Helical minibinders against a DUF1492 domain-containing protein

A leucine on one helix of the DUF1492 domain-containing protein from Helcococcus kunzii lies where two helices of a 64-residue minibinder meet, with lysines and arginines scattered around the edge of the site. All structures and effects described here are computed predictions, not measurements.

Target sequence: MNWKDVAIGDLLSLNSLKVARNNLQYEIEAIETNLYNIKAIDYNKDIVDGGDQFKSEDVKLDNIVKKEKLKARLNQINTEIEMIDKGMNCLDEIEKKVLDYFYISRPYNHIKLLMDELHYEKSQVYRLKDEALSNYTAIRYGSINL

Starting binder: SKLSIMERMAQIAKEKGFDDLYQLLKQFIQWFKHDDEDDDDDEDDDREIFKALAYIFRKFIANQ

Structure prediction before any mutation:
Amino acid sequence: MNWKDVAIGDLLSLNSLKVARNNLQYEIEAIETNLYNIKAIDYNKDIVDGGDQFKSEDVKLDNIVKKEKLKARLNQINTEIEMIDKGMNCLDEIEKKVLDYFYISRPYNHIKLLMDELHYEKSQVYRLKDEALSNYTAIRYGSINL
Amino acid sequence: SKLSIMERMAQIAKEKGFDDLYQLLKQFIQWFKHDDEDDDDDEDDDREIFKALAYIFRKFIANQ
Repeated sequence: MNWKDVAIGDLLSLNSLKVARNNLQYEIEAIETNLYNIKAIDYNKDIVDGGDQFKSEDVKLDNIVKKEKLKARLNQINTEIEMIDKGMNCLDEIEKKVLDYFYISRPYNHIKLLMDELHYEKSQVYRLKDEALSNYTAIRYGSINL
Repeated sequence: SKLSIMERMAQIAKEKGFDDLYQLLKQFIQWFKHDDEDDDDDEDDDREIFKALAYIFRKFIANQ
């Protein structure tokens, strides 16, 4: 198992994990709003005739079950993001920028941008990238010998 | 080619319902297609990313 492949994989995944987290948070909030609105309707239920009460209870139950499944997935994603951020946040700002440009945001012409912003030659940028990956791995996994 | 292999991996991920893996692979396929046309150092960078994607792909398949 190559430690570099593991570290790069973590960083490549980070944006998609954050998008999934945000989408899950939004979906959970939408379900909570629907459950709150159903609760308001139930409060007035004694004055409403002819409603399909079994369908309303099925919708409420379905929303509760869906909410719990989404919360479990959200917890898994939060844990994964937290562990990756742990490795990144202990790096200095230059190391974070290098890994961000290489594997997270990857702006157009990222190597030239790093050379210009850091005032380094190309070979120095690649050396710093390898050092940052090694430091990330040591922090995230406790060793570079995975 | 690496692009051909990545497209095959993406198709497998889609068929197996691994939507997160499928979207990740599509993102990197677009990176390979739109990377700097005049960047003569991108082969080593592409190889690094390809190896990491292959590792992620094998890990997903093995955990199923």

The leucine is target L12, initially touched by L24 and F28 of binder helix 2 and by I49 and L53 of helix 3. An acidic loop joins these helices near target K122. Each design is compared with the reference, the best design up to that point.

The first mutation, F28Q, outperforms the starting design by a wide margin in silico and becomes the reference. The phenylalanine in helix 2 rests against target L12, which the smaller, polar glutamine only grazes. Binder D45 also moves from target F102, R106 and H110 to a hydrogen bond with Y126. Removing the ring may let the binder settle differently, though the contacts do not establish why this helps.

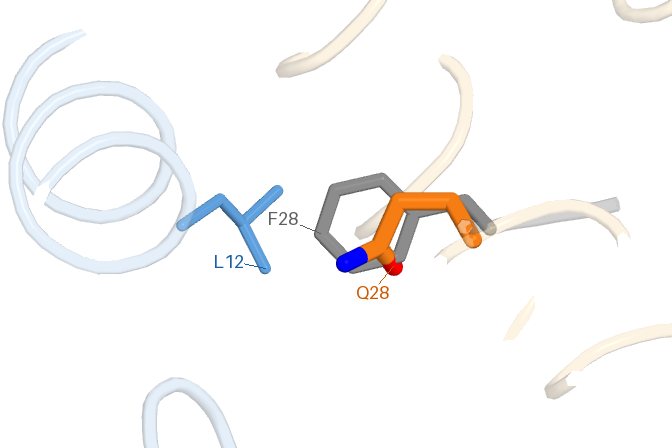
F28Q beside target L12, with the old side chain gray, the new one orange and target residues blue. Here and below, any dashes link polar atoms that lie close in one sampled model; the text follows the consensus of the predictions, so the two can differ.

L24I underperforms the reference in silico and is set aside. The leucine lies against target L12, whereas isoleucine, which branches closer to the backbone, meets S13 and S16. In this background, trading a hydrophobic partner for small polar ones is the likely cost.

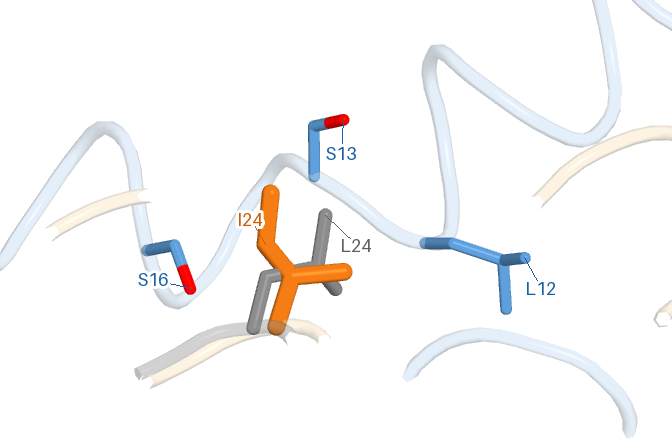
L24I with target L12, S13 and S16.

A52K underperforms severely, and the model no longer places the binder with confidence. The alanine in helix 3 fits against target D5 and I8. Lysine could in principle pair with the aspartate, but there is probably too little room for it.

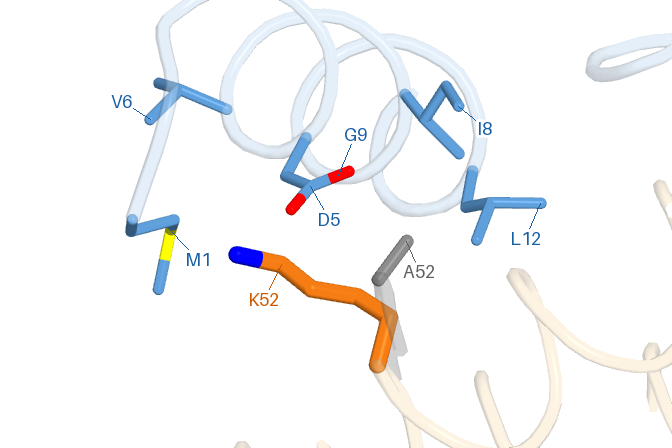
A52K with target M1, D5, V6, I8, G9 and L12.

The combination D20Q/A52H/L53I underperforms in silico. Binder position 20 exchanges a salt bridge to target R73 for contact with S16, L17 and A20. The histidine keeps the alanine's partners, while the isoleucine loosens the contact with target L12, and binder E48 loses its hydrogen bond to target Y103. No single mutation can be blamed.

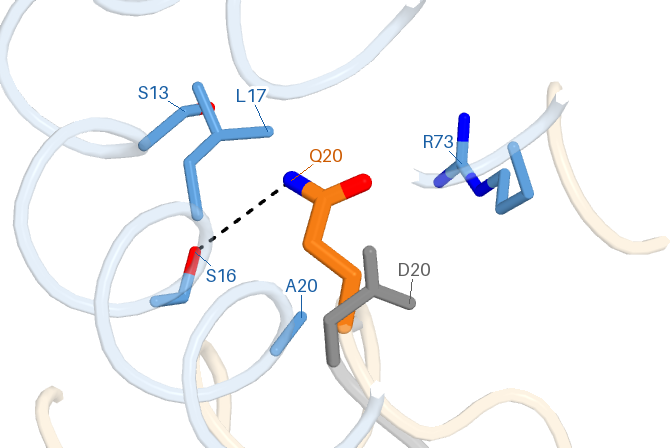
D20Q with target S13, S16, L17, A20 and R73.

With L24G, the design falls far below the reference and has no reliably predicted binding mode. Glycine removes the side chain that covers target L12 and tends to destabilize helices, and either effect could account for the loss.

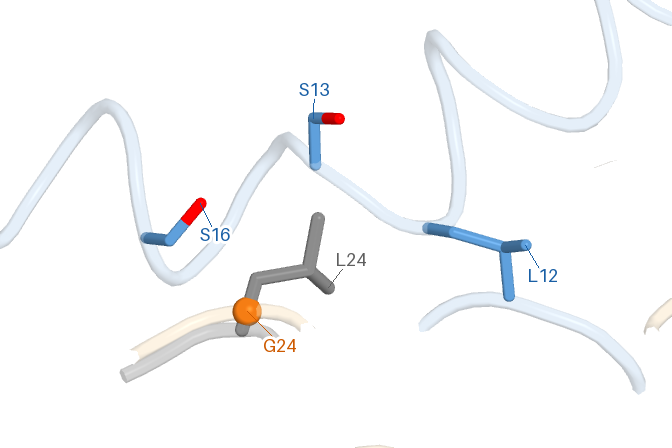
L24G with target L12, S13 and S16.

Y55G performs on a par with the reference and is not kept. The tyrosine in helix 3 lies over target D5 and V6, and glycine makes no lasting contact. Even with binder E48 losing its hydrogen bond to target Y103, the ring appears dispensable.

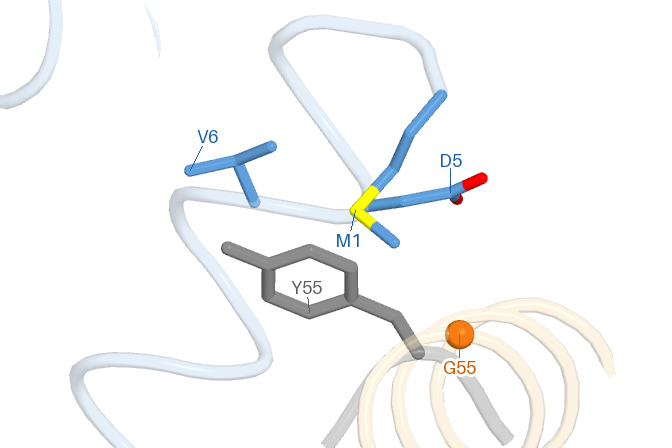
Y55G with target M1, D5 and V6.

Q23A also makes little difference in silico, so the reference stands. Glutamine and alanine both merely brush target S16, suggesting that the long amide contributes little. New contacts from binder D36 and E37 to target Y108 and N109 bring no evident benefit.

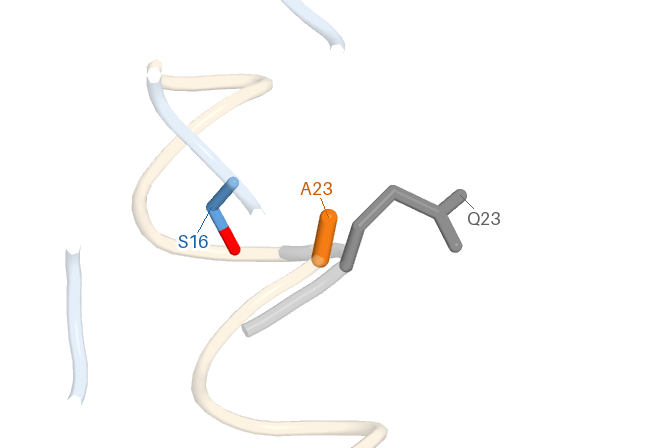
Q23A beside target S16.

D41V outperforms the reference and replaces it. The loop aspartate gives up a salt bridge with target K122, and valine sits lightly against H110, I111 and Y126. Binder D40 now reaches target I111, and binder W31 adds contacts with target L12 and I104. An exposed salt bridge is often worth little in water, and the added nonpolar contact may more than repay it.

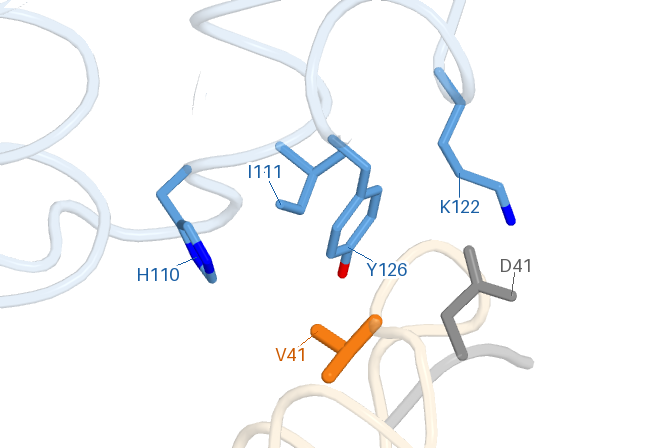
D41V with target H110, I111, K122 and Y126.

L24I/D42K underperforms this new reference in silico. The isoleucine again leaves target L12 for S13 and S16. In the loop, D42 lies against target Y126 and hydrogen-bonds to it through the backbone, while lysine retains only a faint contact. Binder E37 and D39 gain salt bridges to target K122, but D40 loses its packing against I111 and K122. Since L24I is unfavorable alone in an earlier background, the lysine's share is uncertain.

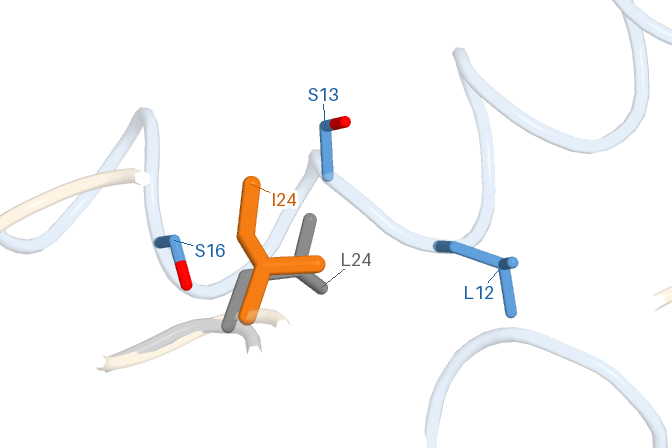
L24I alongside target L12, S13 and S16.

Q27A underperforms as well. The glutamine in helix 2 only skims target L12 and N15, and alanine makes no stable contact. Binder W31 also loses target I104, and the D42 backbone bond to target Y126 disappears. The glutamine may help position its neighbors more than its own light contacts suggest.

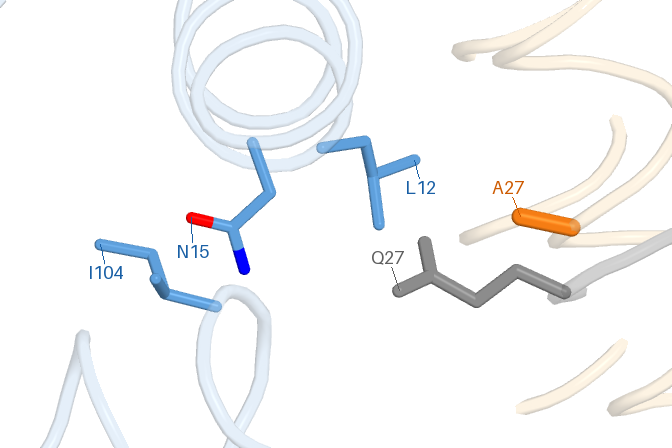
Q27A with target L12, N15 and I104.

For Q28N/Y55D, the result is a large drop in silico. The shorter asparagine leaves target L12 and hydrogen-bonds to R106, while binder W31 loses target L12, Y103 and I104. At position 55, contact with target V6 gives way to a carboxylate close to D5. Because glycine is tolerated there, repulsion is a likelier liability than the missing ring, although the two mutations are not separated.

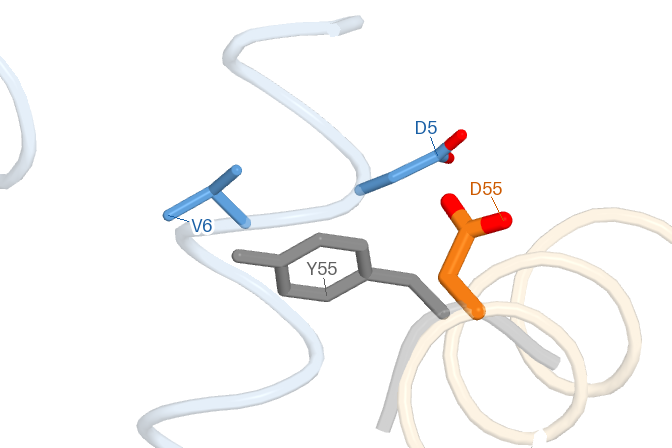
Y55D with target D5 and V6.

L24K/Q27Y/D35Q underperforms the reference by a wide margin. Lysine abandons target L12 and just reaches S13 and S16, tyrosine leans on N15, and glutamine forfeits the aspartate's salt bridge to R106. Binder W31 again comes away from target L12 and Y103. Together, these helix 2 mutations seem to weaken both the hydrophobic center and its charged border.

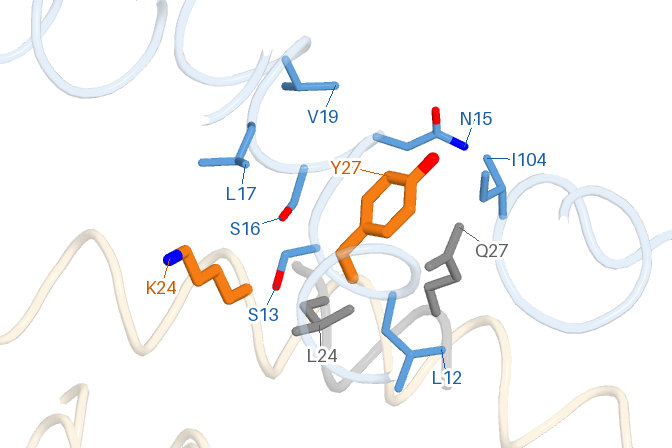
L24K and Q27Y with target L12, S13, N15, S16, L17, V19 and I104.

D20I/Q23S/E43K outperforms in silico and is carried forward. Isoleucine trades the salt bridge to target R73 for a largely nonpolar patch formed by S16, L17, A20 and I77. Serine turns a glancing contact with target S16 into a hydrogen bond, while position 43 has no persistent partner before or after. Binder L24 gains a backbone hydrogen bond to target S16, Q27 bonds to the backbone of target L12, and Q28 rests against that leucine. Helix 2 appears better seated, but the credit belongs to the set.

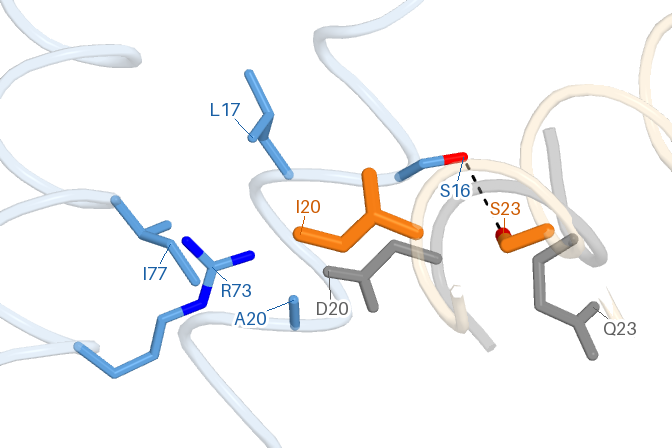
D20I and Q23S with target S16, L17, A20, R73 and I77.

E48M matches the reference in silico and is not adopted. The glutamate in helix 3 forms salt bridges with target K4 and K129 but also lies near the like-charged D130. Methionine gives up both attraction and repulsion and touches target I8 instead, so the effects plausibly cancel.

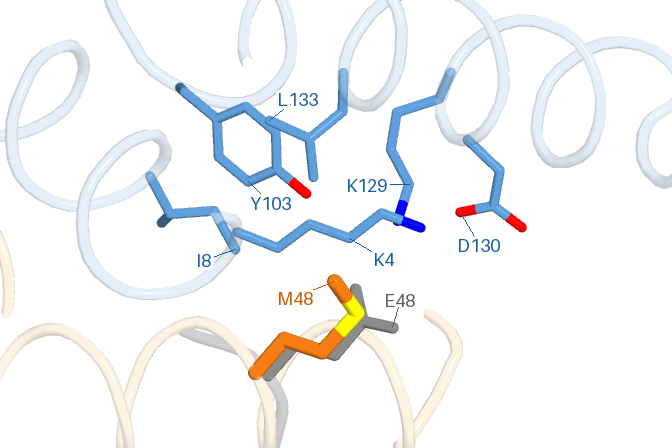
E48M with target K4, I8, Y103, K129, D130 and L133.

Q27F/D38K/D40L underperforms. Phenylalanine lies against target R106 and cannot make the glutamine's hydrogen bonds to N15 and the L12 backbone. Lysine loses the aspartate's weak contacts with target N109 and H110. Leucine keeps target I111 and adds K112, but the backbone bond to Y126 is gone. Binder W31 also parts from target L12 and Y103. Lost hydrogen bonds and central packing could both contribute.

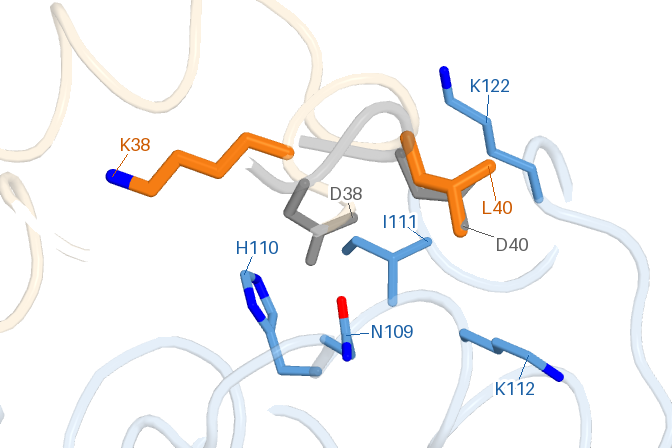
D40L and D38K with target N109, H110, I111, K112 and K122.

L24I/I56L outperforms the reference in silico and takes its place. This time I24 keeps target L12 and the backbone bond to S16 while adding S13. Leucine at position 56 covers target G9, as isoleucine did. Binder I49 gains target L12 as L53 loses it, and binder K59 forms a salt bridge with target E80. The reshaped helix 2 contacts may now accommodate I24, or L56 may supply the gain, as neither is tested alone in this background.

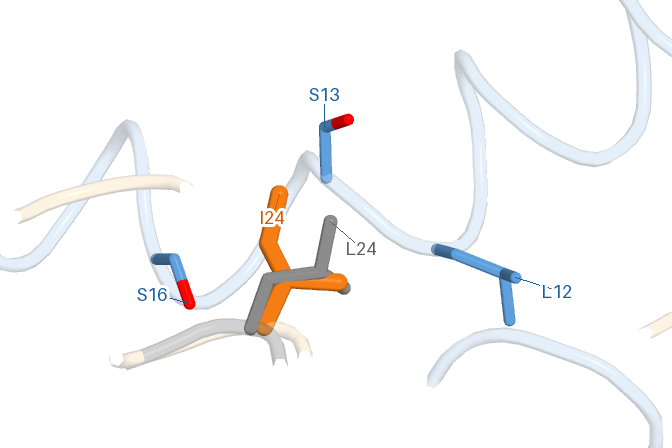
L24I next to target L12, S13 and S16.

This design is the best overall. It carries D20I/Q23S/L24I/F28Q/D41V/E43K/I56L, far outperforms the starting binder in silico, and has a confidently predicted interface.

Final binder: SKLSIMERMAQIAKEKGFDILYSILKQQIQWFKHDDEDDDVDKDDDREIFKALAYLFRKFIANQ

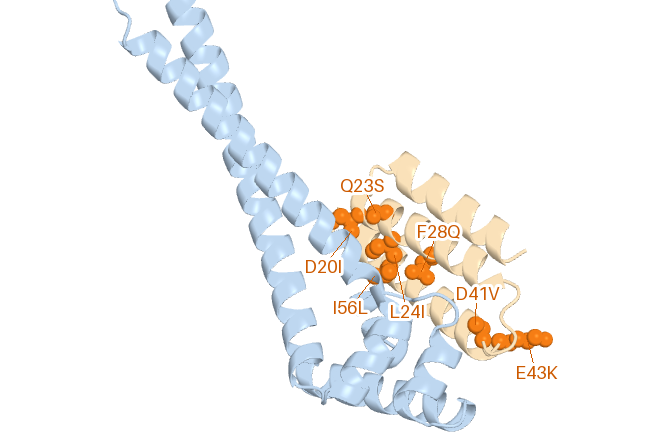
The final complex, with the target pale blue, the binder pale orange and side chains that differ from the start as orange spheres.

For this target, the predictions favor a binder that surrounds L12. That means a leucine or, in a suitable background, an isoleucine at binder position 24, glutamine rather than phenylalanine at 28, and W31 spanning target L12, Y103 and I104. Several underperforming designs lose part of this tryptophan packing. Along the same helix, the favored set includes I20 against target L17, A20 and I77, hydrogen bonds from S23 and Q27 to target S16 and N15, and D35 paired with target R106.

In the binder loop, the predictions prefer valine to aspartate at 41, near target I111, and the best design keeps backbone bonds from D40 and D42 to target Y126. On helix 3 they favor a small residue at 52 and retain aliphatic side chains at 49 and 56, while 48 and 55 allow some freedom. They argue against glycine at 24, lysine at 52 and alanine at 27. With less certainty, because the mutations come in groups, they also disfavor lysine at 24, aromatic rings at 27 and a negative charge at 55 facing target D5.